Side-chain recognition between a minibinder and RibT

The target is the RibT protein from Lactobacillaceae: MLLKYRTDYEKVAMGLLSFVPTLKKIDRLQAELQWYQESDQRQLLLWKDLNQDFSGIVGVEFRPGFVIVELIALTPAVRDTNQTTTILDELADMYPDDKLMGTLATTKVIAKWERAHDGK

The starting design is a minibinder of 90 residues: SKFALTKKRHALPQIFLEELQKVFSEEDSKTLVKLVEKIANALKNENEKGVLESIKEARKFVVEAAKKSPAEDEILDVLDLFIKYLKNVN

Co-folded model of the target and the binder:
Amino acid sequence: MLLKYRTDYEKVAMGLLSFVPTLKKIDRLQAELQWYQESDQRQLLLWKDLNQDFSGIVGVEFRPGFVIVELIALTPAVRDTNQTTTILDELADMYPDDKLMGTLATTKVIAKWERAHDGK
Amino acid sequence: SKFALTKKRHALPQIFLEELQKVFSEEDSKTLVKLVEKIANALKNENEKGVLESIKEARKFVVEAAKKSPAEDEILDVLDLFIKYLKNVN
Repeated sequence: MLLKYRTDYEKVAMGLLSFVPTLKKIDRLQAELQWYQESDQRQLLLWKDLNQDFSGIVGVEFRPGFVIVELIALTPAVRDTNQTTTILDELADMYPDDKLMGTLATTKVIAKWERAHDGK
Repeated sequence: SKFALTKKRHALPQIFLEELQKVFSEEDSKTLVKLVEKIANALKNENEKGVLESIKEARKFVVEAAKKSPAEDEILDVLDLFIKYLKNVN
């Protein structure tokens, strides 16, 4: 289940963001959190698994007609499952009037997801 | 639906350009700007034949330019999704 970031999730969000290779340092983690909070065109979402544990994080930017997936990270416990597909399905349902797009960093995951839903 | 994507198509050229400029050379970026402008103008004029022709031209350039980059596969994935959304699938 995707939940919009709130400041009481800061420590959990930093832990999840630390699985993004470019964000391992604390100053980078804090800057990333701030970047999402500086604009209503950006949103962090935390993902709760079936055990009610926060095990994923998604960062998005809104563009006219599109949700750009800037980052997506899972904990090691769920990383090798199909939970990325579940998270992207939930994200698409949250923004039903928009299409998901990736960046160069996320496009493989988004393109795979989009092919699985093409013409269906 | 396909019609819902038609109005969204106006945002696609700029999204595509911004992403590829991250990895293209200055020279290739200048060429990409011109190709993307052709697509945007065809969209603005509701010229579907022009959209399809300009997409083919941009695709040809991007495929060749991507061969120069260690991010070739990622560039081609971005390109494929961009074209898919421009053509209104099915």

The site on RibT spans strands bearing R63, F66, I68 and K99 to G102, loops bearing P64, G65, T103 and L104, and a helical stretch bearing T107, K108 and E114. The binder meets it with helix 1, which reaches from target F66 to L104, and helix 4, which lies along the target's helical stretch. All structures and binding effects described here are model predictions, and experiments might show otherwise. Each round makes one or two substitutions in the incumbent, the best design so far.

1. The first round makes I15M and E19D in helix 1. Binder I15 rests against target R63, F66, I68 and M101, while E19 lies against T103 and L104 and hydrogen bonds to the L104 backbone. Once both substitutions are made, the binder is predicted to grip far more loosely than the incumbent does. No reliable bound arrangement emerges. Aspartate may be too short to reach the backbone, and flexible methionine may fit less well than isoleucine, but their effects cannot be separated.

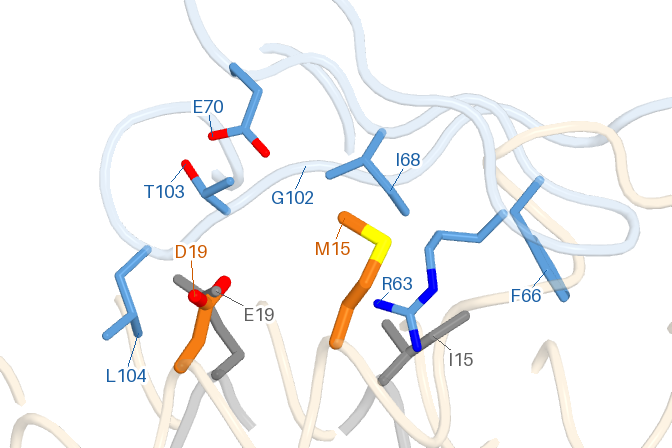
I15M and E19D are laid onto the earlier design's pose, with old side chains gray, new ones orange, and target residues including R63, F66, I68 and L104 blue. Dashes in these pictures mark polar contacts in a single prediction; the text goes by what most predictions agree on, which may be fewer bonds.

2. L12M is paired with D73Q. Binder L12, in helix 1, touches target F66 and M101, whereas D73, in helix 4, has no lasting contact. The change seems to hurt predicted binding. M12 keeps both partners and Q73 stays free; elsewhere, binder K8 gains target K99, while binder E74 and Y85 lose T107 and M101, respectively. The packing may have shifted unfavorably, though neither substitution can be singled out.

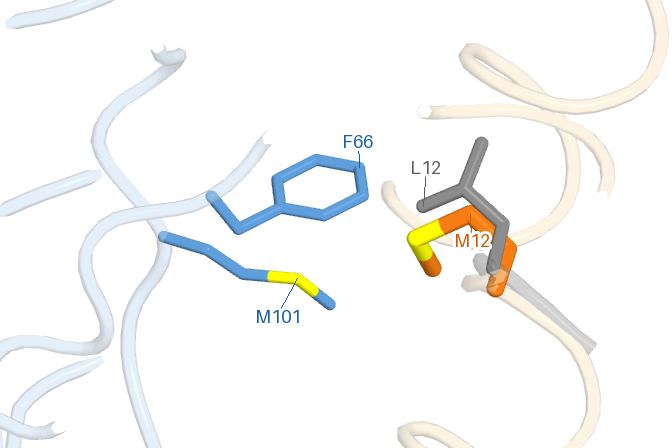
L12M is shown beside target F66 and M101.

3. V78A shortens a helix 4 side chain that touches target L104 and T107. In this variant, the modelled interaction is about as strong as before, and the incumbent stays. A78 gives up that packing, but its backbone hydrogen bonds to T107. Either the bond offsets the loss or valine contributes little here.

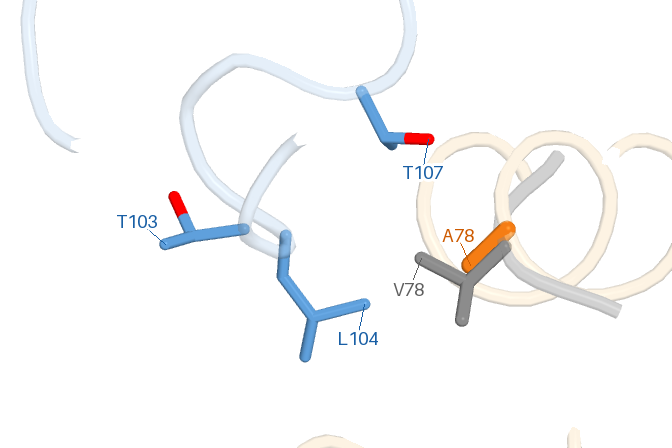
V78A is shown with target T103, L104 and T107.

4. K8L and V23I both alter helix 1. Binder K8 lies against target G65 and F66 and hydrogen bonds to the D97 backbone, while binder V23 touches target L104. With these substitutions, the binder is expected to hold the target far more loosely than the incumbent does. Its placement is too uncertain to assign contacts. Leucine cannot make lysine's side-chain hydrogen bond, but the added bulk at position 23 could also be responsible.

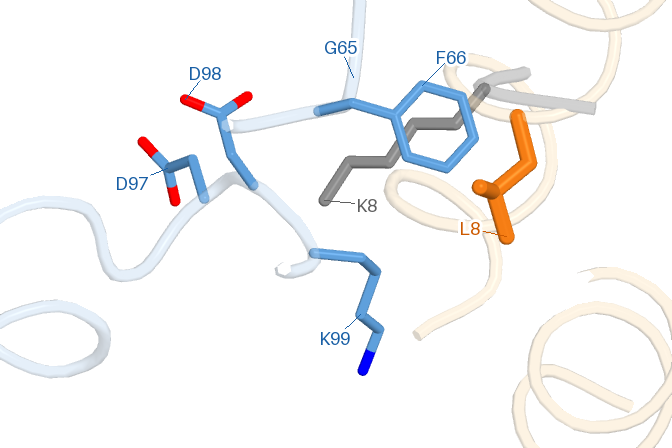
K8L is shown with target G65, F66 and D97 to K99.

5. A11K puts a long, charged side chain in helix 1, where alanine touches target P64 and F66. The change seems to do little to predicted binding and is not kept. K11 retains P64 and loses F66. The position probably lies near the rim of the interface, where a charged tip can remain in water.

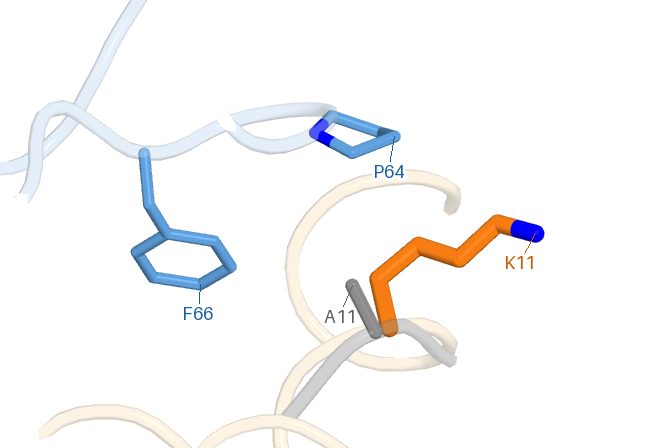
A11K is shown beside target P64 and F66.

6. K8L is now combined with Y85V. Binder K8 contacts target G65, F66 and D97. Y85, in helix 4, nestles among target F66, K99, M101 and E114, and hydrogen bonds to E114 and the L100 backbone. In this variant, the computed interaction is greatly weakened, and no dependable complex is obtained. Valine has neither the reach of the ring nor its hydroxyl, so losing tyrosine is a plausible cause, although K8L may share the responsibility.

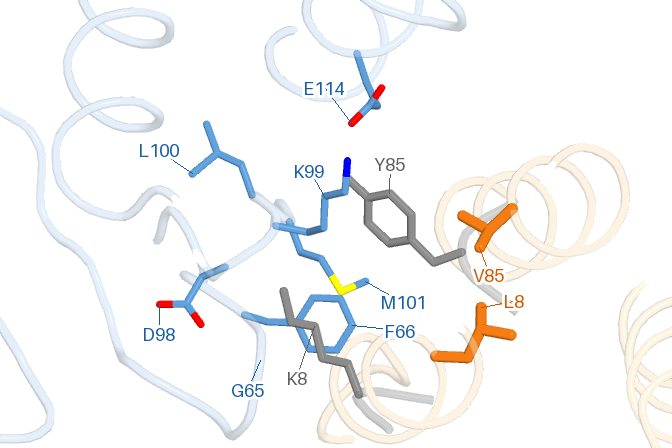
Y85V and K8L are laid onto the earlier design's pose, near target G65, F66, K99, L100, M101 and E114.

7. L12A trims the binder leucine that meets target F66 and M101. Once it is made, the binder is predicted to grip more loosely than the incumbent does. A12 still touches F66 but no longer reaches M101. A methyl group probably covers too little of this nonpolar strand surface.

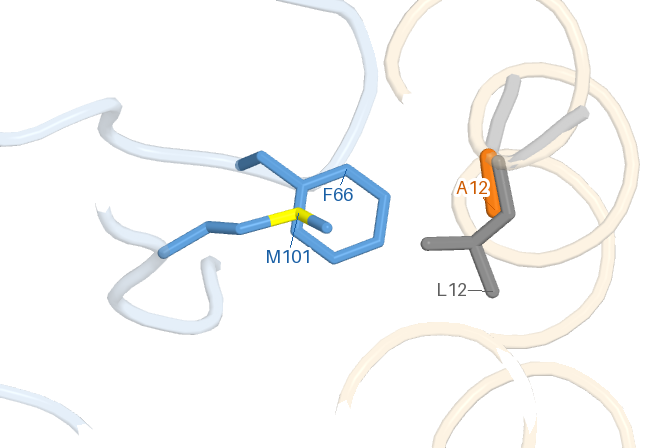
L12A is shown with target F66 and M101.

8. K8V and L20V place two valines in helix 1. Binder K8 engages target G65, F66 and the D97 backbone, while L20 only grazes target L104. The change seems to hurt predicted binding severely, leaving the binder without a well-defined position. Valine is short and branches close to the backbone, so it may cost reach at position 8 and helix stability at either site. The starting design remains the incumbent.

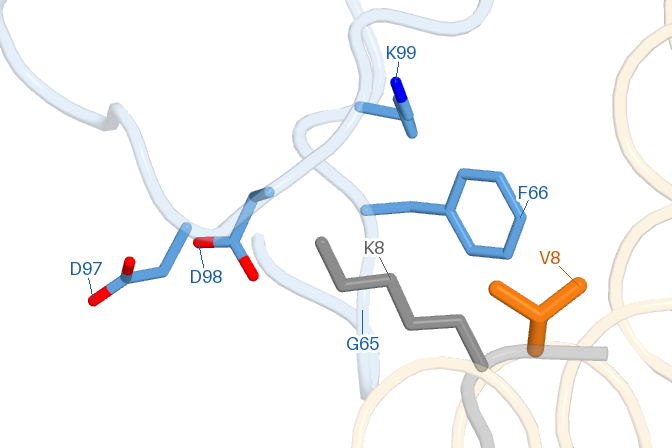
K8V is shown with target G65, F66 and D97 to K99.

9. L5V accompanies E19N. Binder L5 sits in a loop with no persistent target contact, whereas E19 lies along target T103 and L104 and bonds to the L104 backbone. In this variant, the modelled interaction is weakened. V5 stays off the target, and N19 trades glutamate's contacts for a hydrogen bond to the backbone of target G102. Together with round 1, this suggests that the loop suits glutamate's length, though neither round isolates position 19.

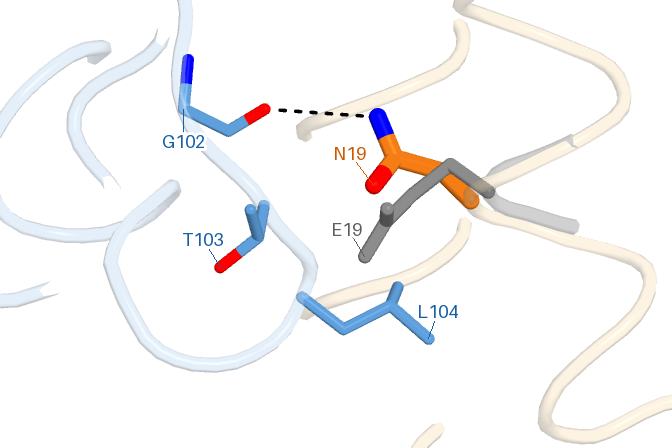
E19N is shown beside target G102, T103 and L104.

10. V23L enlarges the helix 1 valine that touches target L104. With this single substitution, the binder is expected to grip far more loosely than the incumbent does. L23 still touches L104, so the contacts do not explain the loss. A tight limit on size or shape is one possibility, consistent with round 4, which has isoleucine here.

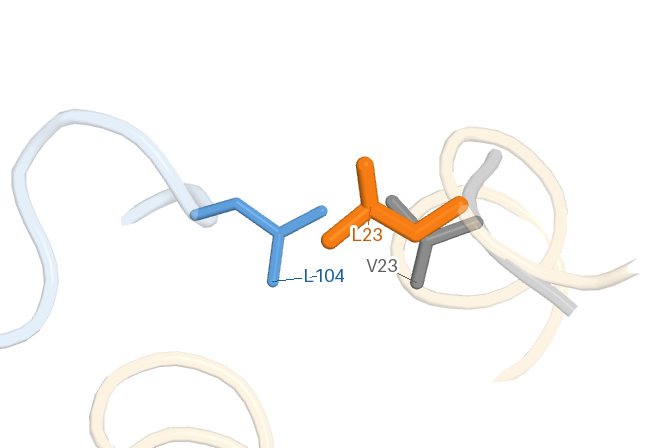
V23L is shown beside target L104.

11. A71Y introduces an aromatic ring in a binder loop, where alanine has no regular partner on the target. The change seems to make little difference to computed binding, and the incumbent stands. Y71 finds no partner either, presumably because it lies too far from the target surface.

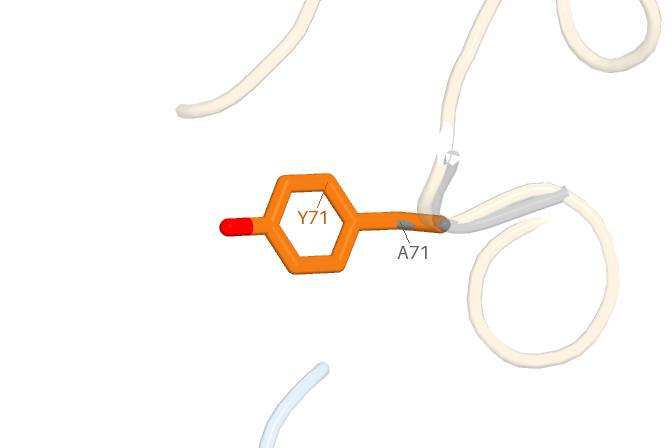
A71Y is shown with no target residue near enough to be drawn.

12. E18F replaces the helix 1 glutamate that forms a salt bridge with target R63. In this variant, the predicted interaction is weakened. F18 makes no sustained contact, although binder K8 picks up target K99. An aromatic ring can stack against arginine, but this one does not, and the lost charge pair is the likely cost.

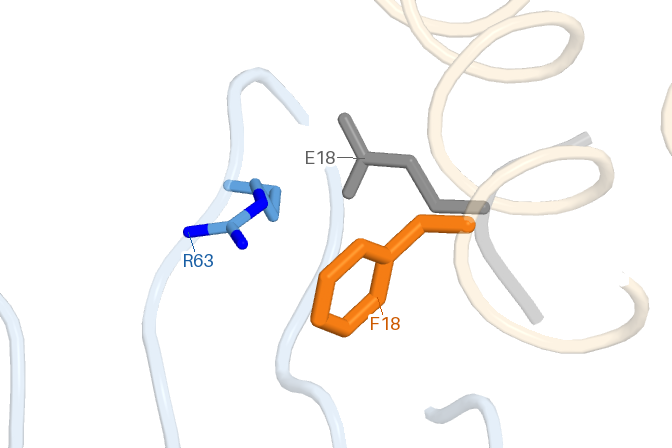
E18F is shown beside target R63.

13. V78F puts a ring in place of the helix 4 valine that touches target L104 and T107. Once it is made, the binder is predicted to grip more tightly, and the variant becomes the incumbent. F78 keeps both partners and extends to target M101 and G102; binder K8 also gains K99, and binder E74 loses T107. The ring appears to fill space between the target's strand and helix. If valine leaves that space mostly empty, the indifference to alanine in round 3 also makes sense.

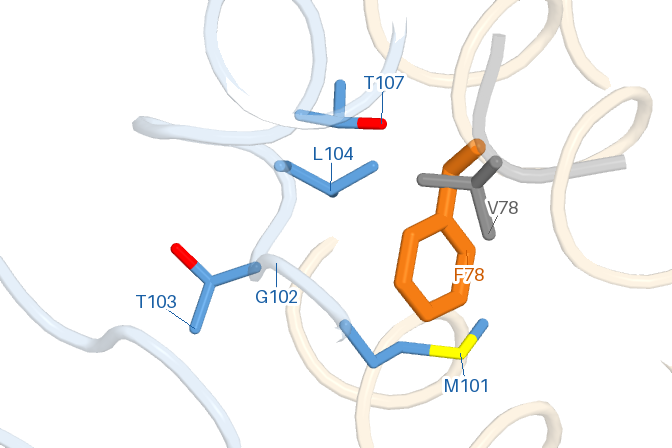
V78F is shown with target M101 to L104 and T107.

14. D77V is made next to F78 in helix 4. In the incumbent, D77 only brushes target T107 and K108. The change seems to help predicted binding and is carried forward with V78F. V77 settles against both residues, and binder L81 gains contact with target M101. Although lysine might seem a natural partner for aspartate, the threonine methyl and the lysine's hydrocarbon stem probably offer a surface better suited to valine.

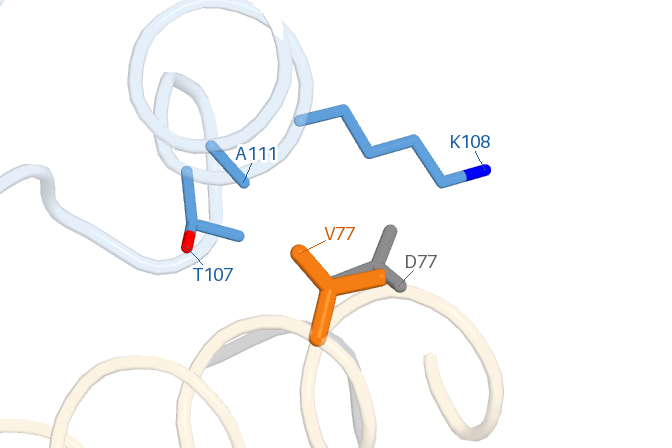
D77V is shown with target T107, K108 and A111.

15. L12D introduces a charge where the incumbent's leucine touches target F66. In this variant, the computed interaction is weakened, and the substitution is dropped. D12 keeps F66 and forms a salt bridge with target R63. Binder L81 and F82 gain target I110 and M101, respectively, but binder K8 loses its packing against G65, F66 and D98. The new charge pair probably cannot repay that loss and the cost of drawing a carboxylate out of water beside an aromatic ring.

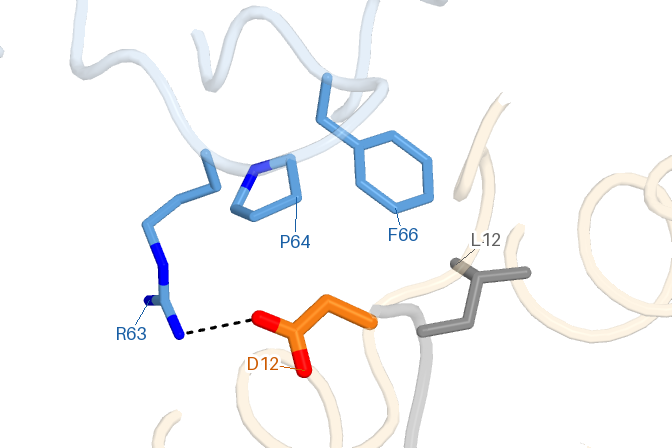
L12D is shown with target R63, P64 and F66.

16. K8M and P13L both alter helix 1. In the incumbent, K8 touches target G65, F66, D98 and K99 and bonds to the D97 backbone, while P13 has no stable contact. Once both are made, the binder is expected to grip more tightly, and the pair is kept. M8 retains G65, F66 and K99, and L13 stays clear of the target. Binder Y85 gains packing against target L100 but loses its hydrogen bond to E114, and binder A11 loses F66. Methionine may mimic lysine's unbranched stem, and removing proline may steady the helix; either could account for the gain.

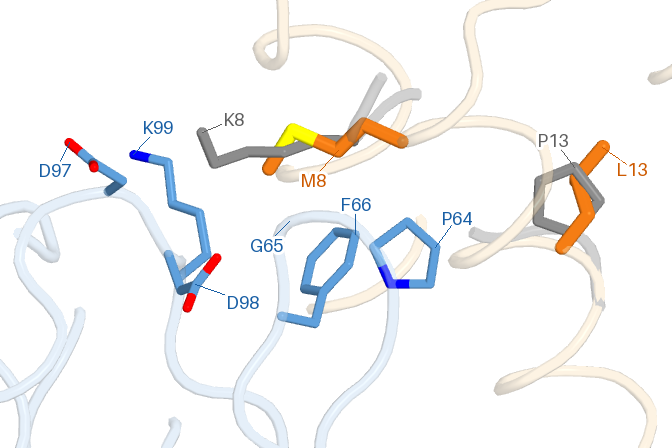
K8M and P13L are shown with target P64 to F66 and D97 to K99.

The best design carries K8M, P13L, D77V and V78F, and is predicted to bind far better than the start, through a confidently modelled interface: SKFALTKMRHALLQIFLEELQKVFSEEDSKTLVKLVEKIANALKNENEKGVLESIKEARKFVVEAAKKSPAEDEILVFLDLFIKYLKNVN

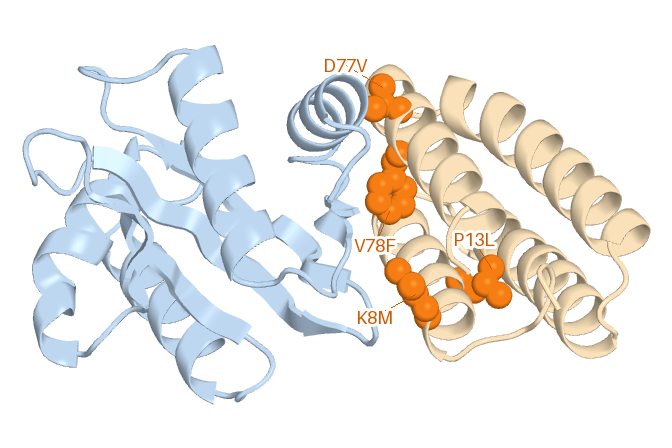
The final complex is shown with the target pale blue, the binder pale orange, and the side chains changed by K8M, P13L, D77V and V78F as orange spheres.

The predictions favor a binder that covers RibT's nonpolar surface from F66 through M101 to L104, with polar partners around it. On helix 4, they favor an aromatic ring at position 78, reaching target M101 and G102, and a small nonpolar residue at 77, against T107 and K108. Binder Y85 supplies both broad packing and a hydrogen bond to the target backbone, though its replacement is tested only in a pair. Binder E74 and K84 form salt bridges with target K108 and E114, whose value is untested.

On helix 1, the predictions favor leucine at 12 against target F66, glutamate at 18 opposite R63, and valine at 23 beside L104. Paired substitutions give less direct support to isoleucine at 15, glutamate at 19, leucine over proline at 13, and a long, unbranched side chain at 8, which need not be charged. Lysine at 11 and tyrosine at loop position 71 are tolerated without benefit. The changes to avoid, on this computed evidence, are shrinking position 12 or making it acidic, giving up the salt bridge at 18, enlarging 23 and, more tentatively, shortening 19 or 85.